Interviewer: The target is a helix-turn-helix domain-containing protein from Gammaproteobacteria: MRTKHTKLLDWLKTATDEAVEATGTTRGYLRQIAYGNKVSSAEIASSIELATGGAVTRQELRPDDWSRIWPELTAA

The starting binder is a nanobody: QLQLVESGGGLVQAGGSMRLSCAASGSDDNYPDGWHRQAPGKQRELVAAIHRDLTYYDDSVKGRFTISRDNTKNTVYLQMNSLKVEDTAVYYCARSEALFAPPSYWGQGTQVTVSS

Backbone model:
């Protein structure tokens, strides 16, 4: 089942070209991630979290392995 | 009300280093904090941002500037190394809801002047 990331789609509606460039990818690829057609790399997932101010998280974008990649996020 | 207060600016020779500080009157790392700069005759631009463990840098400063945060002091820092004359600007700290979104809070700014 593909996971739709509605907050990423909402962000894309108003994101400037500069904000998109800062994620290290394109609007088209970000839409593919948002519709659940692609799973972002760890680097792009981090950039999306920063660009969206935490509205879209690395944990959400990489649900199967975020705790292995970022073990520091499992500690409060 | 959140207040942001910059310090650490001044005059420095090209190639030198300087550290800016931004003290916040309230702690909340759920939002990005950033450093912006405005050179004479130019628009204010985002230089670096931090949210939790994630950082962003403009290409013009990557490898020379480092942003960091001390949550115990509610303070964000910008370490500037290998300074160039083109880094001369008023530097502002700011808090926003997202990277490149209009900031909700601005500091009053600190002048950084890099002389050749």
């Amino acid at each position: 089942m593909r996971t739709k990331h509605t907050k990423l789609l909402d962000w894309l509606k108003t994101a400037t070209d500069e904000a998109v460039e800062a994620t290290g990818t394109t609007r088209g690829y970000l839409r593919q991630i948002a519709y659940g057609n692609k799973v972002s790399s760890a680097e792009i997932a981090s950039s999306i979290e920063l660009a969206t101010g935490g509205a879209v998280t690395r944990q959400e974008l990489r649900p199967d392995d975020w705790s292995r990649i970022w073990p520091e996020l499992t500690a409060a | 009300q959140l207040q942001l207060v910059e310090s650490g600016g001044g005059l420095v020779q090209a190639g030198g280093s300087m550290r800016l500080s931004c003290a916040a009157s309230g702690s909340d790392d759920n939002y990005p904090d950033g450093w912006h700069r405005q050179a004479p005759g130019k628009q204010r631009e985002l230089v670096a941002a931090i949210h939790r463990d994630l950082t962003y840098y403009d290409d013009s400063v990557k490898g020379r500037f480092t942003i960091s945060r001390d949550n115990t002091k509610n303070t964000v820092y910008l370490q500037m190394n290998s300074l160039k004359v083109e880094d001369t600007a008023v530097y502002y700290c700011a808090r926003s809801e997202a990277l490149f979104a209009p900031p909700s809070y601005w500091g009053q700014g600190t002048q950084v002047t890099v002389s050749s």

Where do they meet?

Designer: At a mostly helical site. The binder's CDR2 loop lies against target residues including Glu49, Leu50 and Arg58, CDR1 touches the target's Gly53, and CDR3 reaches from its Thr52 across to Glu18. Numbering is sequential along each chain. All structures and binding outcomes here are computational estimates, and none has been measured.

Interviewer: The template, our best design so far, begins as that nanobody. Its Leu54 rests against the target's Ser46, Glu49, Leu50 and Arg58. Could the swap L54I weaken the interaction?

Designer: Yes, it is predicted to weaken it. The variant can't be placed reliably, but since isoleucine is just as large and branches nearer the backbone, shape probably matters here.

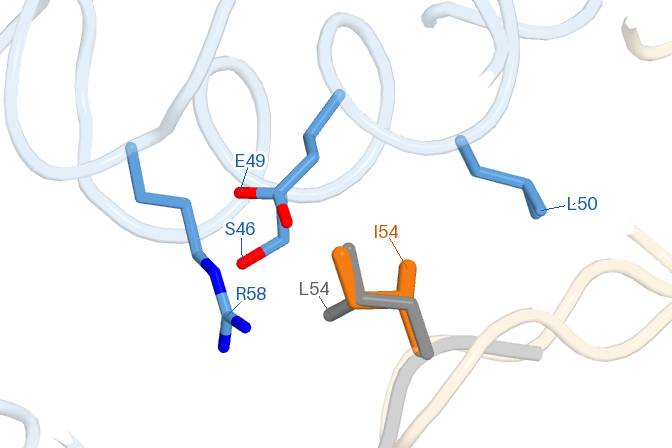
L54I beside target Ser46, Glu49, Leu50 and Arg58, with the old side chain gray, the new one orange and target residues blue. Each close-up shows one of several predicted models, with close polar atoms joined by dashes; the description keeps to bonds found in a majority of the models.

Interviewer: The binder's Asp53, in CDR2, forms a salt bridge with target Arg58 and lies near the like-charged Glu72. What is the impact of D53S?

Designer: Predicted binding strength decreases, and the new contacts are uncertain. Losing the salt bridge likely costs more than easing any repulsion from Glu72 returns.

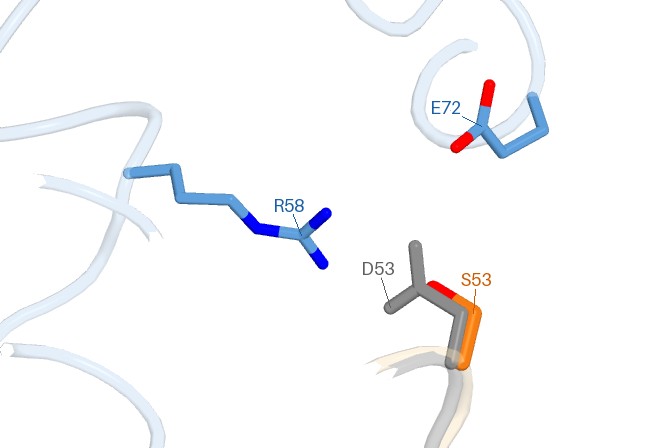
D53S with target Arg58 and Glu72.

Interviewer: True or false: D53F, replacing that same partner of Arg58, would outperform the template.

Designer: False, it should underperform by a wide margin. No dependable arrangement emerges. Phenylalanine gives up the charge as serine does, and its bulk may also crowd this polar spot.

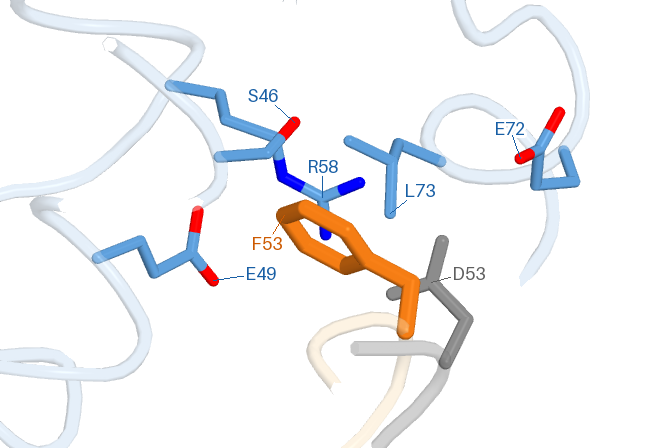
D53F laid onto the template's pose, with target Ser46, Glu49, Arg58, Glu72 and Leu73.

Interviewer: In CDR3, Phe100 covers the target's Glu18, Ala19 and Ala22. Does F100N make a stronger binder or a weaker one?

Designer: A far weaker one in the prediction, with no trustworthy placement. Alanines on a helix offer a low, nonpolar surface that probably suits a broad ring better than a small polar amide.

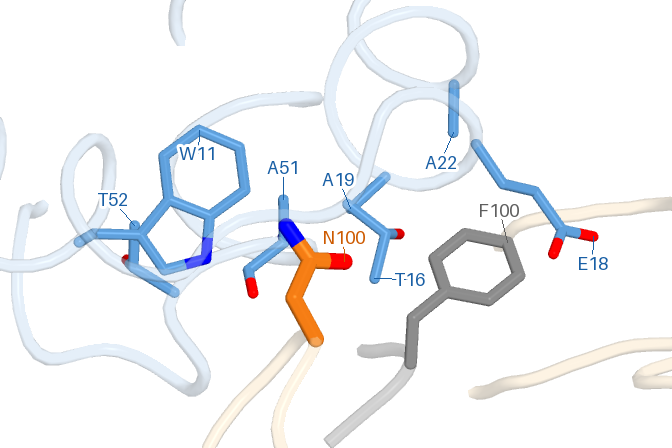
F100N laid onto the template's pose, with target residues including Glu18, Ala19 and Ala22.

Interviewer: Glu97, also in CDR3, only grazes the target's Thr52 and Gly53. Could E97G weaken the interaction?

Designer: Unlikely; it should strengthen it, so E97G enters the template. Glycine makes equally little contact, while the binder's Tyr56 gains a contact with target Leu50 and its Leu99 loses one. Shedding a negative charge near a site with several glutamates may help, though the contacts don't settle the cause.

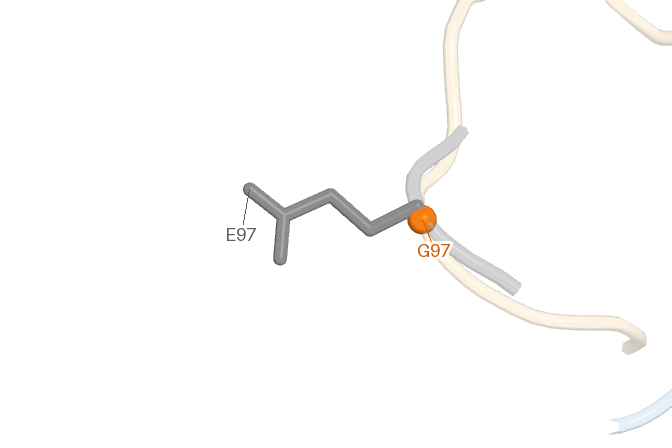
E97G, with no target residue close enough to be drawn.

Interviewer: The binder's Leu99 now touches target Ala51, and their backbones share a hydrogen bond. How does L99F affect binding?

Designer: Computed binding strength drops sharply, and the variant's position is unresolved. Phenylalanine has the same backbone groups, but its ring may not fit while that bond stays aligned.

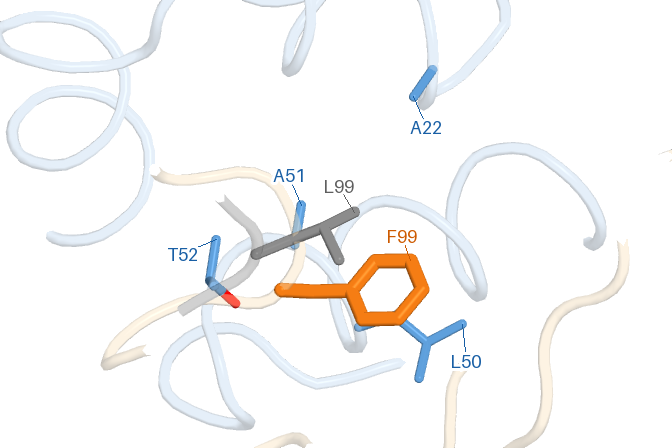
L99F with target Ala22, Leu50, Ala51 and Thr52.

Interviewer: Tyr56, in CDR2, leans on the target's Ala22 and Leu50. True or false: Y56P would outperform the template.

Designer: False, it is expected to fall far behind. Its contacts can't be read with confidence, but proline removes the aromatic surface and restricts the backbone, and either could hurt.

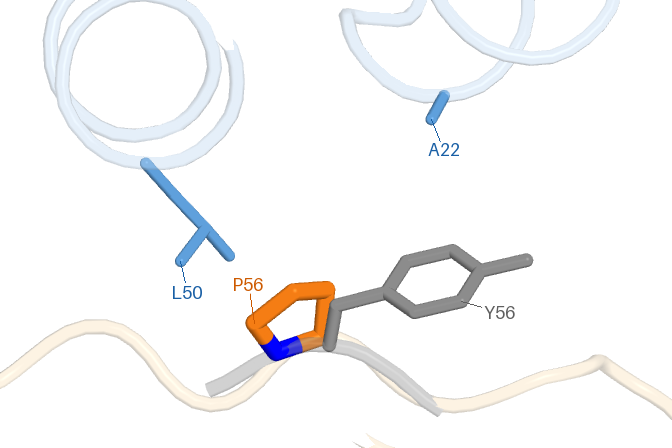
Y56P laid onto the template's pose, with target Ala22 and Leu50.

Interviewer: Back to the binder's Leu54, among target Ser46, Glu49, Leu50 and Arg58. Is L54N stronger or weaker?

Designer: Much weaker, as modelled, and without a reliable fit. Asparagine is roughly leucine's shape but polar, so it probably matches Leu50 and the carbon stretches of Glu49 and Arg58 poorly.

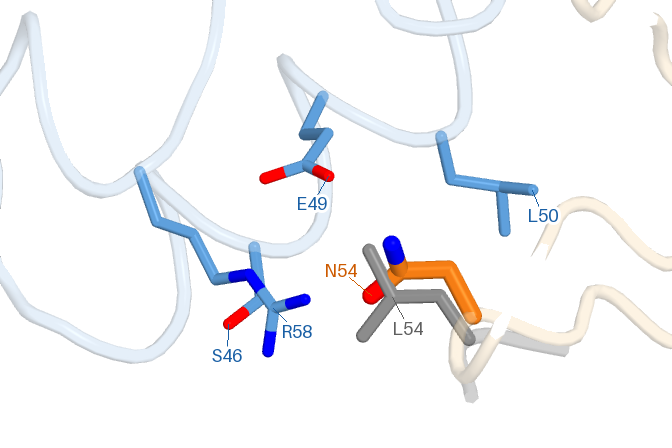
L54N laid onto the template's pose, with target Ser46, Glu49, Leu50 and Arg58.

Interviewer: Could L54A, putting a methyl group among those same neighbours, weaken the interaction?

Designer: Yes, the predicted loss is large. The bound geometry is unclear, but alanine is nonpolar too, which suggests the side chain also needs leucine's reach.

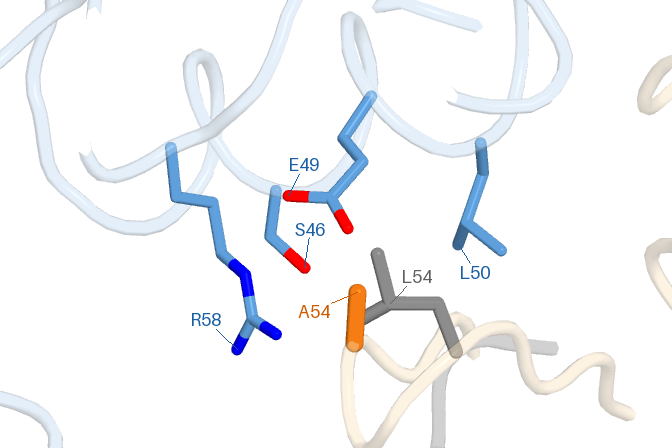
L54A with target Ser46, Glu49, Leu50 and Arg58.

Interviewer: L54F offers that patch an aromatic ring in place of leucine. What is the impact?

Designer: Expected binding strength decreases greatly, again with no convincing placement. The ring is probably too large or too flat for the space, however hydrophobic it is.

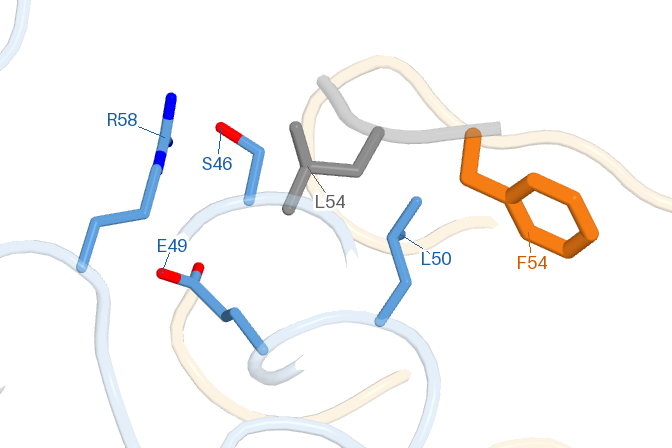
L54F with target Ser46, Glu49, Leu50 and Arg58.

Interviewer: In the template, His51 of CDR2 contacts the target's Glu49, Gly53 and Gly54. True or false: H51L would bind better.

Designer: True, it is predicted to, and H51L joins E97G in the template. Leucine keeps Glu49 and Gly53, leaves Gly54 and reaches target Leu50. The binder's Leu99 also regains Leu50, while its Tyr56 lets go of it. A nonpolar side chain may be easier to bury here than histidine, whose nitrogens favor hydrogen-bond partners.

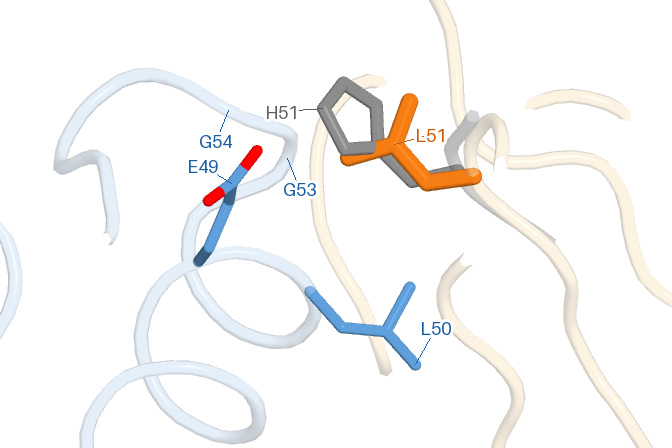
H51L with target Glu49, Leu50, Gly53 and Gly54.

Interviewer: Pro32, in CDR1, sits against target Gly53. Does P32V give a stronger binder or a weaker one?

Designer: A stronger one, by the prediction, so the template takes P32V as well. Valine contacts target Leu50 instead of Gly53, plausibly a better hydrophobic pairing. Releasing proline's backbone constraint could also contribute.

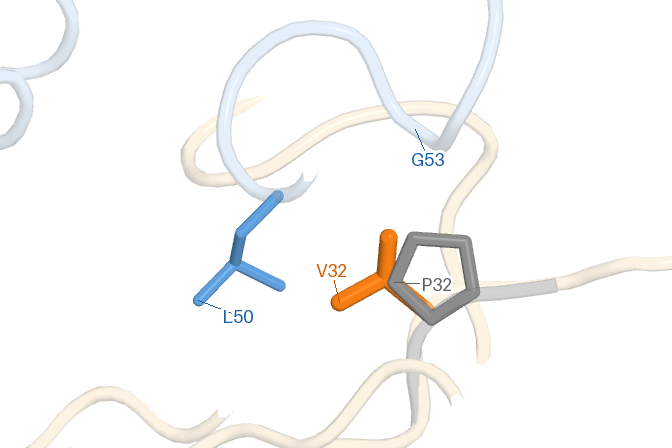
P32V with target Leu50 and Gly53.

Interviewer: The binder's Leu51 touches target Glu49, Leu50 and Gly53. Could L51F weaken the interaction?

Designer: Unlikely; it should stay similar, and the template keeps leucine. Phenylalanine meets Glu49, Gly53 and Gly54, just as histidine does. That suggests nonpolar character matters more at this position than reaching Leu50.

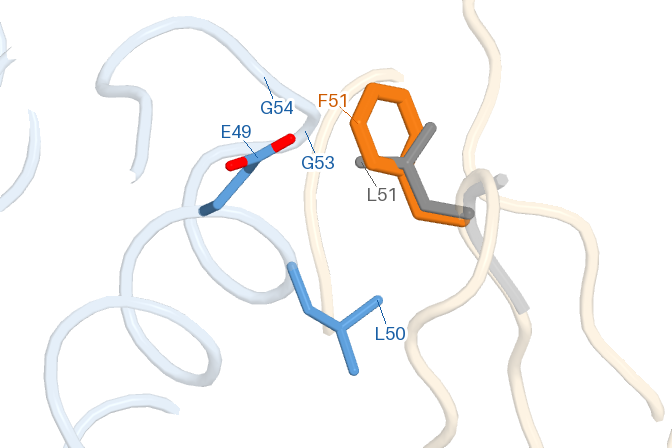
L51F with target Glu49, Leu50, Gly53 and Gly54.

Interviewer: Ala98, in CDR3, rests on target Thr52. What does the step to A98M do?

Designer: Predicted binding strength is essentially unaffected, so alanine stays. Methionine also rests on Thr52, and its extra length apparently finds nothing useful to add.

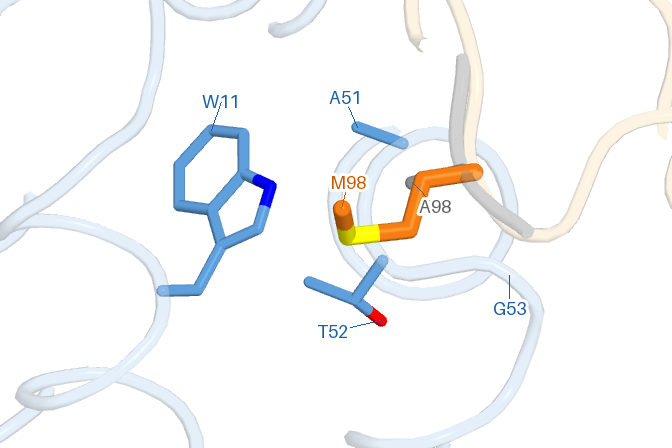
A98M with target Trp11, Ala51, Thr52 and Gly53.

Interviewer: The binder's Leu54 still contacts target Ser46, Glu49, Leu50 and Arg58. True or false: L54D would outperform the template.

Designer: False, it is computed to do far worse. Aspartate keeps those neighbours, and even adds a hydrogen bond to Ser46 and a salt bridge with Arg58. But its charge lies close to Glu49, and the binder's Ala98 loses target Thr52. Repulsion and the cost of stripping water from a charged group probably outweigh the new bonds.

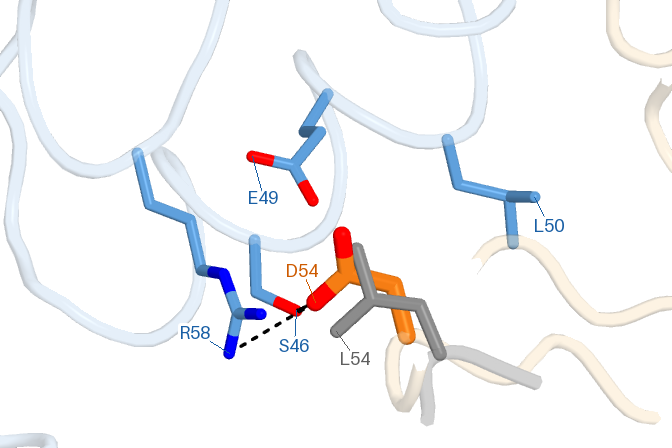
L54D with target Ser46, Glu49, Leu50 and Arg58.

Interviewer: The binder's Gly97 just brushes target Thr52 and Gly53. Is G97K stronger or weaker?

Designer: Neither; it is expected to bind about equally, so glycine stays. Lysine hardly reaches those residues either. The tie suggests that the benefit of E97G comes from removing glutamate rather than from glycine's small size or flexibility.

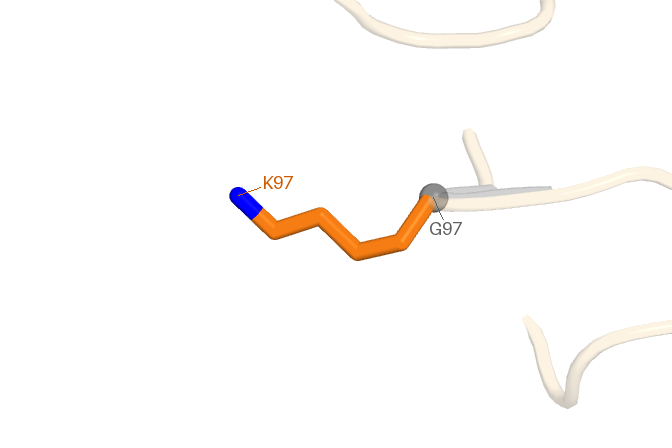
G97K, with no target residue near enough to be shown.

Interviewer: Which design ranks best overall?

Designer: The template carrying P32V, H51L and E97G: QLQLVESGGGLVQAGGSMRLSCAASGSDDNYVDGWHRQAPGKQRELVAAILRDLTYYDDSVKGRFTISRDNTKNTVYLQMNSLKVEDTAVYYCARSGALFAPPSYWGQGTQVTVSS

Its predicted binding is far better than the starting nanobody's, though the modelled interface is only moderately confident.

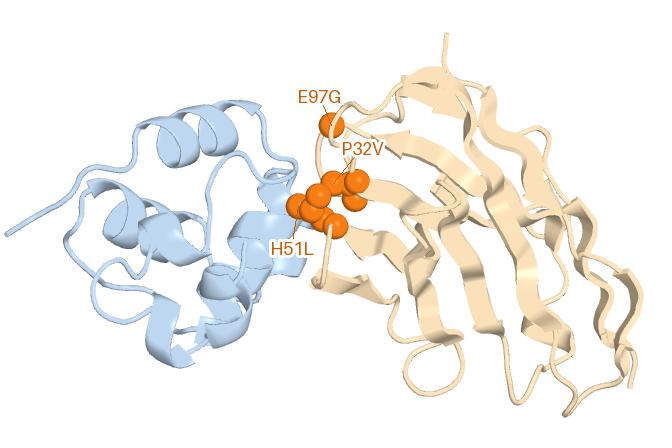
The whole final complex, with the target pale blue, the binder pale orange and the side chains that differ from the start as orange spheres.

Interviewer: So what does this target want from a binder?

Designer: The predictions favor a closely fitted nonpolar surface around the target's Leu50. Binder position 54 is demanding: leucine beats every alternative tried, even isoleucine. Valine suits position 32, and leucine or phenylalanine suits 51. Beside them, the binder's Asp53 supplies the salt bridge to target Arg58.

They also favor keeping the binder's Leu99, with its backbone bond to target Ala51, and its aromatic Tyr56 and Phe100, which lie on the target helix bearing Glu18, Ala19 and Ala22. There is more freedom at binder position 98, which accepts alanine or methionine, and at 97, which accepts glycine or lysine.

In the binder, they argue against glutamate at 97, losing the acid at 53, phenylalanine at 99, proline at 56 and asparagine at 100. They also disfavor changing the size, branching or polarity of Leu54, even when the swap offers new polar bonds.